Engineer: How does a helical minibinder grip a surface where nonpolar side chains lie among charges and exposed backbone? That is the problem on the N-acyltransferase YncA.

Target sequence: MTRLREMVAADWPAVEAIYAQGIEDGEATFEVATPAWNAFDAGKLPALRFVIPDESGALLGWIAASPVSSRPAYRGVVEHSVYVDRNARGQGIGRRLLDAFVAGAEESGIWTIQSSIFPENAASLRLHETAGFRVVGRRERIARSEIGPHAGAWRDTLLIERRSTSVHASEHG

Starting binder: MPRYDYRENSSALYRRARRNAEAYELFWAYRREAYEAFQRNRRSVGAARASDLYDDLLDAYLYEIYQRFFADQ

A model of the two together, with the target as the first chain:
């Protein structure tokens, strides 16, 4: 039985390998290369970083988040990224990672989780919809893919968002 | 490379810093500064040593935030 756990620095080679798969596939990000560990570490929340290893210890997927702004007004707003190894897709790994992230965000007082998803990535959209995310809007031809099967193409993105029910439950005054 | 678990120390301080506007802003400014120092140091002392210095600098910044905002609470 595989167990979700917190990411540690020693996980980076495996995390990076899965990240590179997502970049190559071109259905998750506009990025053209993985960052250095220190860039990833400096830019991601030092909390709410999760991985799921298989029984051998090989990673099946990961999730982490960044702040949307260093401005204090946005301190409860984060943007997450979730990646699943190609050979582990369709096995509920993404759902387990996302559910753990959402639960941890609620416990931490994060009031909004955002992400940008390509409209063509139906699996990711369905995953996020079942986790309570809604489509806020579509950004038409926002950027051009540089690599992968969509190289040279202008791409739309969907902004999706999940608002905390517990943080916003208090009376509006 | 230092063996302190950045996730334990950084995670706890991050959660506290989110409750204080000035601490939150400084927390992220310091992480940006630590990475910029890594980039400069990598060119002079190599990636492995630069990464060790990044870890040390980040620890020092976390301690400074703790002392300034939370040590008397």
């Amino acid at each position: 039985m595989t167990r979700l756990r917190e990411m540690v620095a020693a996980d980076w080679p495996a995390v990076e390998a899965i990240y590179a798969q997502g970049i190559e596939d071109g259905e998750a990000t506009f990025e053209v290369a993985t960052p250095a560990w220190n860039a990833f570490d400096a830019g991601k929340l030092p909390a709410l970083r999760f991985v799921i290893p298989d029984e051998s210890g090989a990673l099946l997927g990961w999730i982490a988040a960044s702040p949307v702004s260093s401005r204090p007004a946005y301190r409860g707003v984060v943007e997450h990224s979730v990646y699943v190894d190609r050979n582990a897709r369709g096995q509920g790994i993404g759902r387990r990672l996302l559910d753990a992230f959402v639960a941890g965000a609620e416990e931490s007082g994060i009031w909004t989780i955002q992400s940008s998803i390509f409209p063509e990535n139906a699996a990711s959209l369905r995953l996020h919809e079942t986790a309570g995310f809604r489509v806020v809007g579509r950004r038409e031809r926002i950027a051009r893919s540089e690599i992968g099967p969509h190289a040279g193409a202008w791409r739309d993105t969907l902004l999706i968002e999940r608002r905390s029910t517990s943080v916003h439950a208090s009376e509006h005054g | 490379m230092p063996r302190y678990d950045y996730r334990e120390n950084s995670s706890a301080l991050y959660r506290r810093a989110r409750r204080n506007a000035e601490a939150y802003e400084l927390f992220w400014a310091y992480r940006r500064e630590a990475y910029e120092a890594f980039q400069r140091n990598r060119r002079s002392v190599g990636a492995a040593r630069a990464s060790d210095l990044y870890d040390d600098l980040l620890d020092a910044y976390l301690y400074e935030i703790y002392q300034r905002f939370f040590a008397d609470q």

Analyst: Every structure and binding effect here comes from computation, not experiment. The binder's first helix lies along target Leu45, Pro46, Ala47 and Ser108. Its second runs from the target's loop around Pro72 to the helix bearing Asn38, Asp41 and Ala42, which its third also touches. Each round is compared with the parent, the best design so far.

Engineer: Imagine a binder that differs from the start only by F38L. How does its affinity compare?

Analyst: It is predicted to be far lower. Leucine still rests on target Asn38, as phenylalanine does, but binder Arg31 loses its salt bridge to target Asp41, and binder Ser11 and Trp28 lose some packing. A flat ring may help seat the helix.

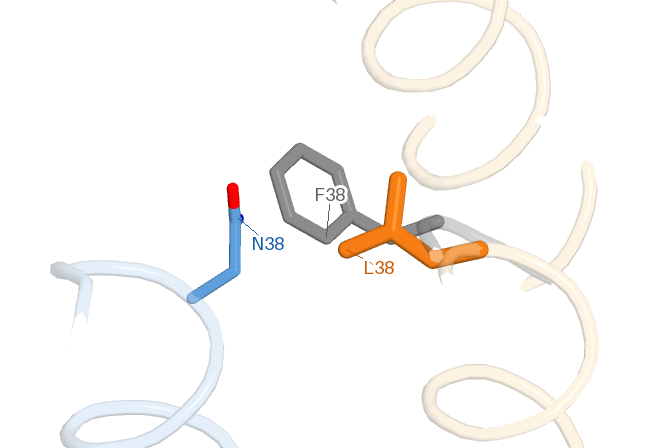
F38L beside target Asn38, with the old side chain gray, the new one orange and target residues blue. The close-ups each come from a single predicted structure, whose polar contacts are dashed; the text goes by what most predictions agree on, which may be fewer bonds.

Engineer: Is it true that R18I leaves binding unaffected?

Analyst: No, predicted binding rises, and this becomes the parent. Ile18, on the binder's first helix, keeps the backbone hydrogen bond to target Arg75 and trades arginine's other contacts for packing on target Ser108 and Gly109. Removing a positive charge beside Arg75 plausibly helps. Binder Tyr6 also gains a hydrogen bond to target Asp41, while binder Ser51 loses its bond to target Asn38.

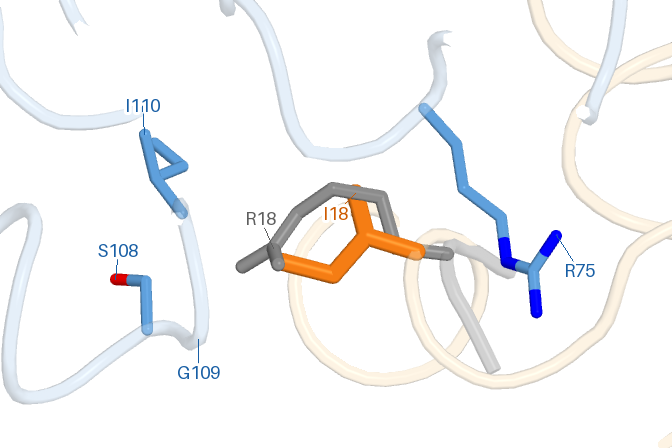
R18I with target Arg75, Ser108, Gly109 and Ile110.

Engineer: Do Y14V, I18W and W28E together leave binding intact?

Analyst: No, they severely impair predicted binding, and the binder cannot be placed reliably. Binder Tyr14 and Trp28 both cover target Leu45 in the parent, so losing those rings may matter, but the substitutions cannot be separated.

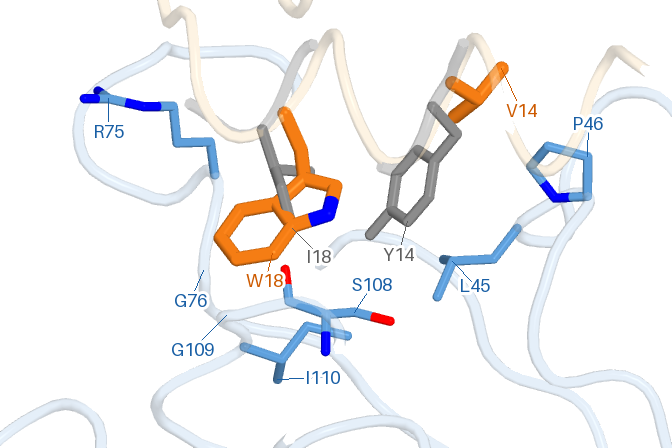
I18W and Y14V overlaid on the parent's pose, near target Leu45, Pro46, Arg75 and Ile110.

Engineer: I need a binder at least as good as the parent. Does Y24F with E25K and F38D clear that bar?

Analyst: No, it is predicted to fall short. Without a hydroxyl, binder Phe24 loses the hydrogen bond to target Ser69's backbone, and contact with target Arg71 goes too. Binder Lys25 still touches target Pro72 but brings positive charge to an arginine-bearing loop. Binder Asp38 swaps packing for a hydrogen bond to target Asn38. Any of these could contribute.

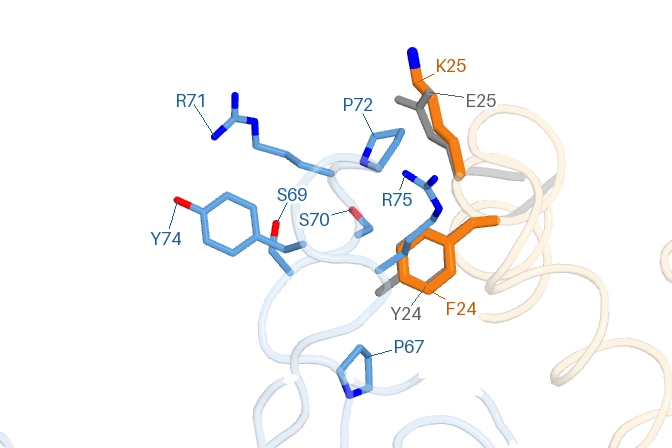
Y24F and E25K against target Ser69, Arg71, Pro72 and Arg75.

Engineer: Does F38Y improve binding, or is it a liability?

Analyst: Neither; it is neutral in the prediction, so the parent stays. Tyrosine lies against target Asn38 just as phenylalanine does, suggesting that the ring matters and the hydroxyl adds little.

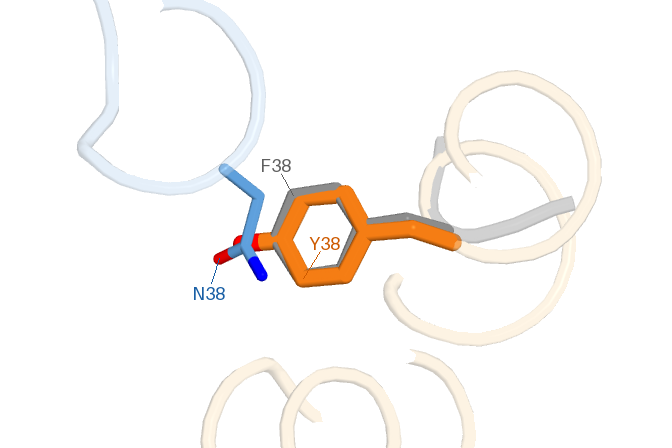
F38Y next to target Asn38.

Engineer: Suppose the only change is I18E. What happens to affinity?

Analyst: Computed affinity falls sharply. The backbone bond to target Arg75 survives, but packing on target Ser108 and Gly109 disappears. Glutamate forms no salt bridge with Arg75, so it probably pays for shedding water with little return.

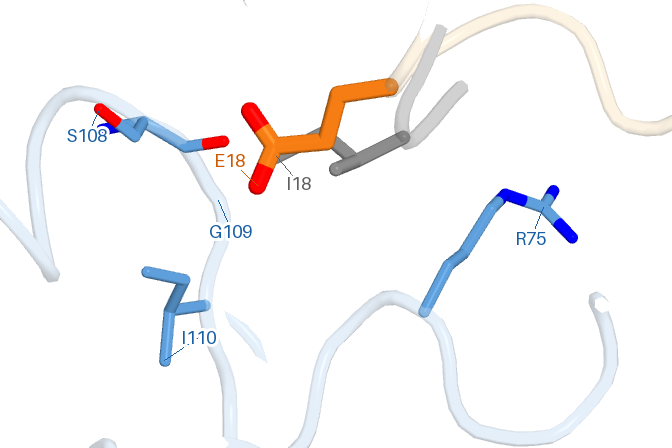
I18E near target Arg75, Ser108 and Gly109.

Engineer: Would binding be unaffected by R15I, N20S and S51I?

Analyst: No, a large drop is predicted. Binder Ile15 touches target Ala47 and Ser108 but cannot make arginine's hydrogen bond to Ser108. Binder positions 20 and 51 only graze the target, before and after. Binder Arg31 and Tyr54 also lose their bonds to target Ala42's backbone, so the damage appears spread out.

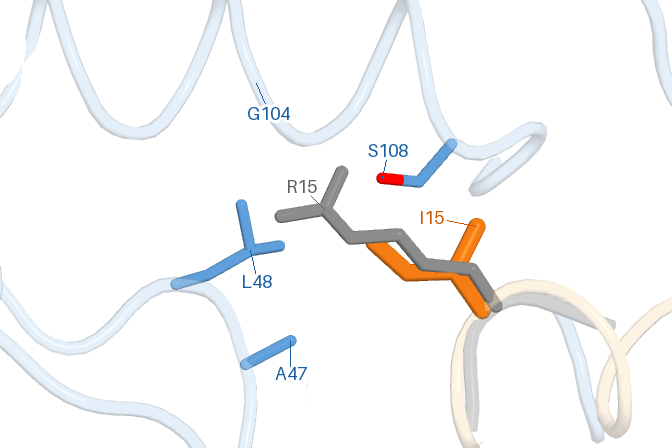
R15I with target Ala47, Leu48 and Ser108.

Engineer: Does N20M leave binding intact?

Analyst: No, predicted binding suffers badly, and no dependable pose emerges. Binder Asn20 only brushes target Arg75, so contacts don't explain this. It sits in the loop between the first two helices, where asparagine may favor the turn.

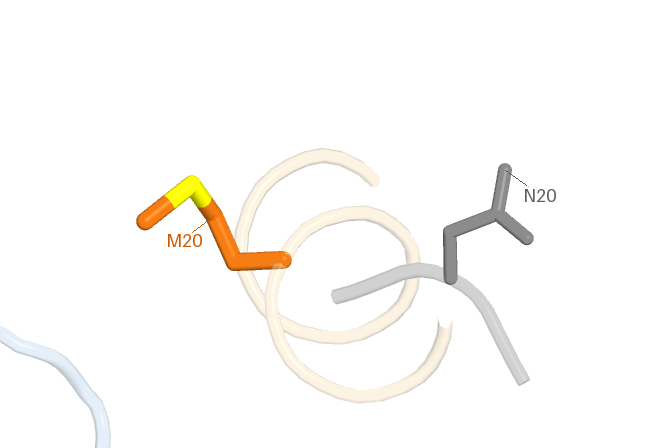
N20M overlaid on the parent's pose, with no target residue near enough to draw.

Engineer: Does a variant with Y6L, R32Y and Y35T at least match the parent?

Analyst: No, it is expected to bind less well. Binder Tyr35 spans target Asn38, Ala39 and Ala42, whereas the smaller threonine scarcely reaches Ala42. Binder Leu6 gives up the hydrogen bond to target Asp41, and Tyr32 makes no lasting contact. Binder Arg7 gains a salt bridge to target Glu6, apparently not enough to compensate.

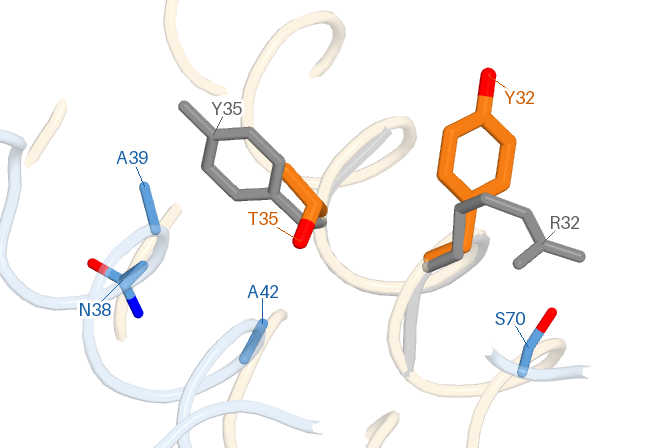
Y35T and R32Y near target Asn38, Ala39, Ala42 and Ser70.

Engineer: Is Y14L a help or a liability?

Analyst: A predicted liability. Leucine contacts target Leu45 and Pro46, as tyrosine does, so the contacts alone don't explain it. A broad ring may cover that nonpolar patch more fully.

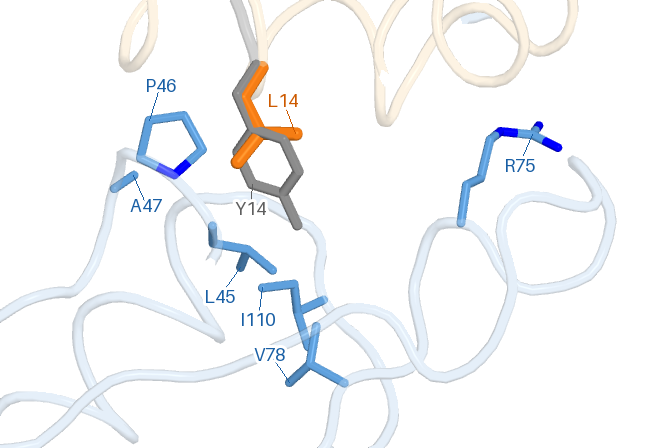
Y14L against target Leu45 and Pro46.

Engineer: Picture the parent with Y6M, Y14H and Y35D. How does affinity compare?

Analyst: It is modelled as much lower. Binder Met6 loses the bond to target Asp41, and binder His14 puts a smaller, more polar ring on target Leu45 and Pro46. Binder Asp35 loses target Asn38 and sets a charge against target Ala39 and Ala42. Each is a plausible cost.

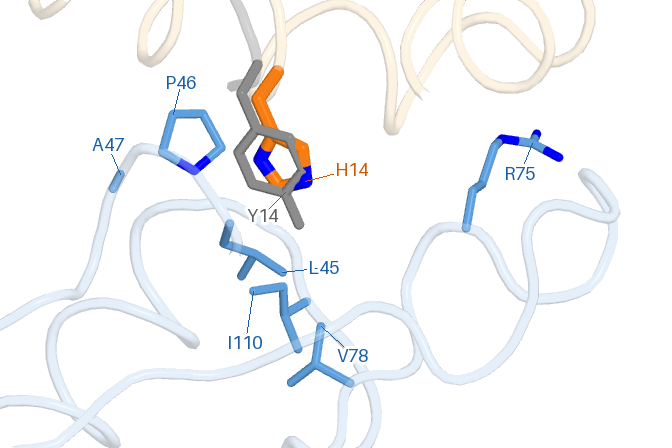
Y14H beside target Leu45, Pro46 and Ala47.

Engineer: Is it true that I18T, R19A and A21K make no difference?

Analyst: No, predicted binding drops steeply. Binder Thr18 leaves target Arg75, Ser108 and Gly109 for target Ile147, which suggests a shifted pose. Binder Ala19 has no steady contact, and Lys21 loses alanine's fit against target Pro72. Lysine may be too long there, though nothing isolates it.

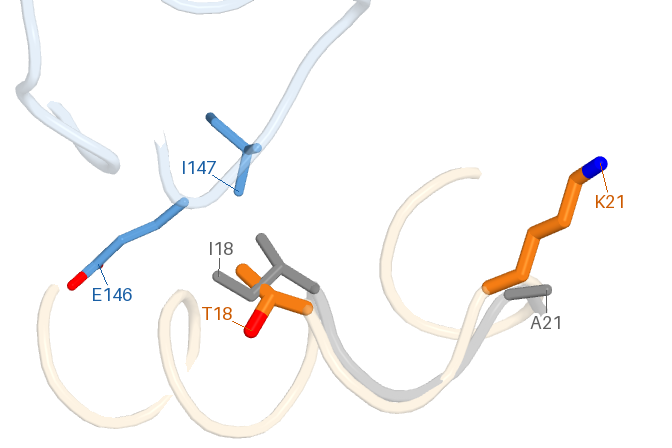
I18T and A21K, with the parent overlaid on the new pose, near target Glu146 and Ile147.

Engineer: Does binding survive Y24H intact?

Analyst: No, it is heavily impaired in the model. Binder Tyr24 hydrogen-bonds to target Ser69's backbone and lies against target Ser70, Arg71, Pro72 and Arg75. Histidine keeps only Arg75, and binder Ala21 and Glu25 come off target Pro72. Tyrosine's reach seems to anchor the binder on this loop.

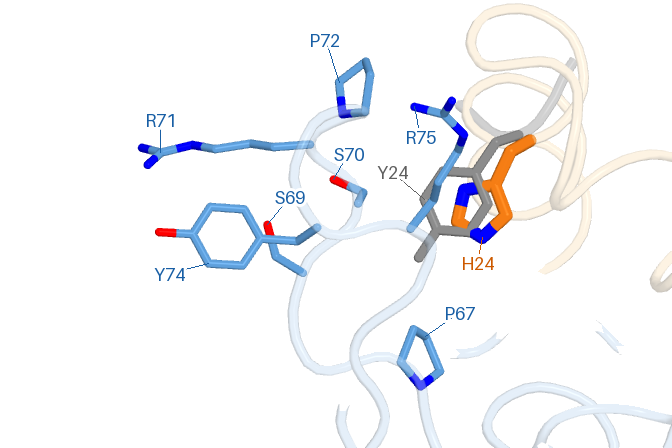
Y24H at the target loop bearing Ser69, Pro72 and Arg75.

Engineer: Is a variant with S11A, Y14W and I18F at least as good as the parent?

Analyst: Yes, it is predicted to match it, but the parent stays. Binder Trp14 extends from target Leu45 and Pro46 to Ala47, Ser108 and Ile110, and binder Phe18 rests on target Arg75, Gly76, Gly109 and Ile110. Binder Ala11 only skims target Ala47, and binder Tyr6 loses its hydrogen bond. Large rings evidently fit, though gains and losses may cancel.

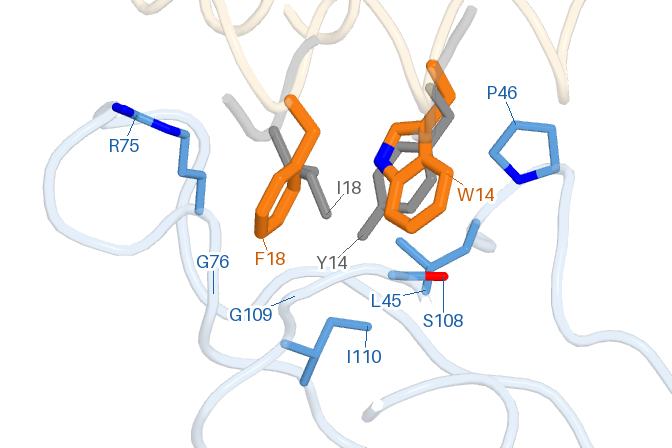
Y14W and I18F with target Leu45, Pro46, Arg75 and Ile110.

Engineer: Do S11D, F38E and Y54F improve binding or hurt it?

Analyst: They hurt predicted binding. Binder Asp11 sits near target Glu6, a like charge. Phe54, on the binder's third helix, keeps its packing but loses tyrosine's hydrogen bonds to target Asp41 and Ala42's backbone. Binder Glu38 gains a bond to target Asn38, which seemingly doesn't offset these costs.

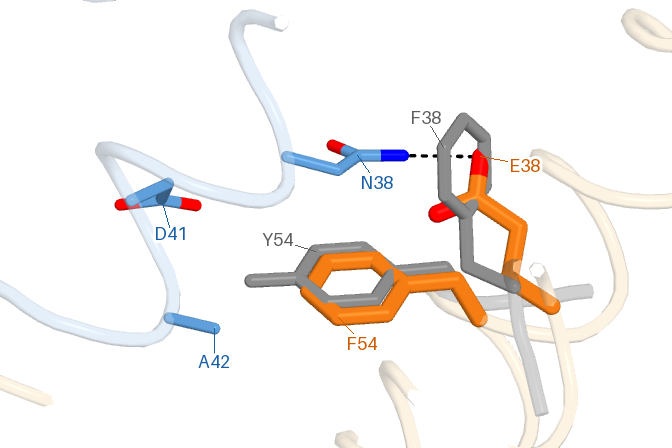
Y54F and F38E beside target Asn38, Asp41 and Ala42.

Engineer: Imagine Y14I, R15V and S51D together. Where does affinity land?

Analyst: Far below the parent's, by prediction. Binder Ile14 retains target Pro46 but loses Leu45, and binder Val15 touches target Ser108 without hydrogen-bonding to it. Binder Asp51 remains marginal. This fits a need for a ring at position 14, without proving it.

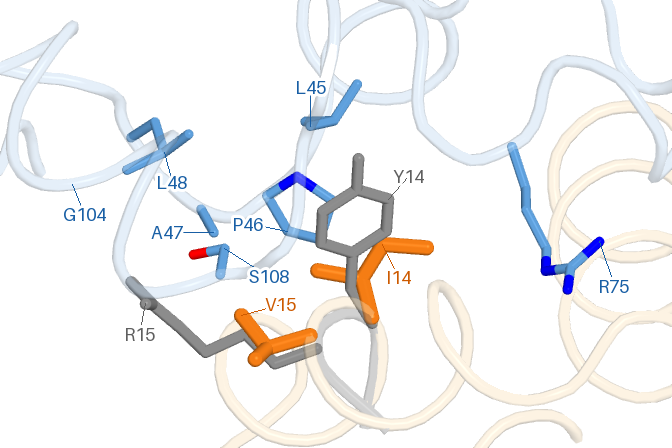
Y14I and R15V near target Leu45, Pro46 and Ser108.

Engineer: Would Y30R, R31V and F38Y leave binding unaffected?

Analyst: No, predicted binding rises, making this the parent. Binder Val31 rests on target Ala42, giving up arginine's backbone hydrogen bonds and salt bridge to target Asp41, but also its closeness to positive target Arg49. Binder Arg7 takes over that salt bridge, itself near Arg49. Binder position 30 has no steady contact either way, and Tyr38 stays on target Asn38. Since F38Y alone is neutral, the gain probably involves R31V, Y30R or both.

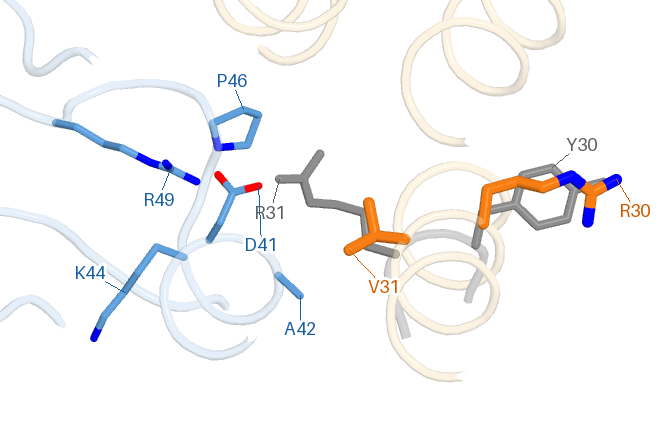
R31V and Y30R near target Asp41, Ala42 and Arg49.

Engineer: Which design is best overall?

Analyst: That one, carrying R18I, Y30R, R31V and F38Y. Its interface is modelled with confidence, and it is predicted to bind better than the start.

Final binder: MPRYDYRENSSALYRRAIRNAEAYELFWARVREAYEAYQRNRRSVGAARASDLYDDLLDAYLYEIYQRFFADQ

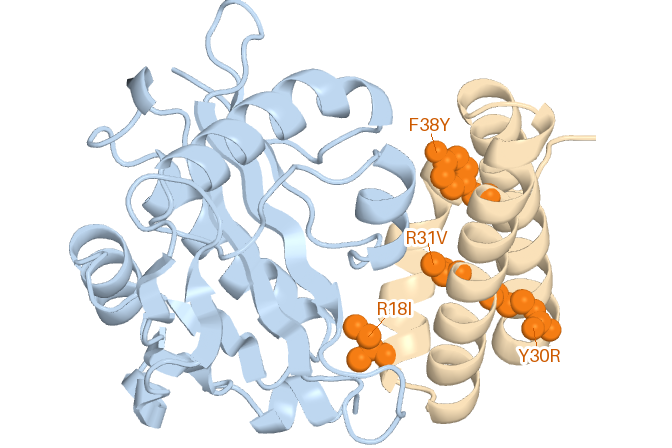
The final complex, with the target pale blue, the binder pale orange and side chains that differ from the start as orange spheres.

Engineer: So what does this target want from a binder?

Analyst: The predictions favor aromatic rings at several binder positions: Tyr24 on the target loop around Pro72, a large ring at 14 over target Leu45 and Pro46, and phenylalanine or tyrosine at 38 against target Asn38. Position 18 suits a nonpolar side chain such as isoleucine, and Asn20 is best kept. Combined substitutions suggest, less firmly, keeping binder Arg15, Ala21, Trp28, Tyr35 and Tyr54, with valine at 31 and Arg7 pairing with target Asp41. The predictions disfavor leucine at 14 or 38, glutamate at 18, methionine at 20 and histidine at 24, and more tentatively acidic side chains at 11, 35 and 38.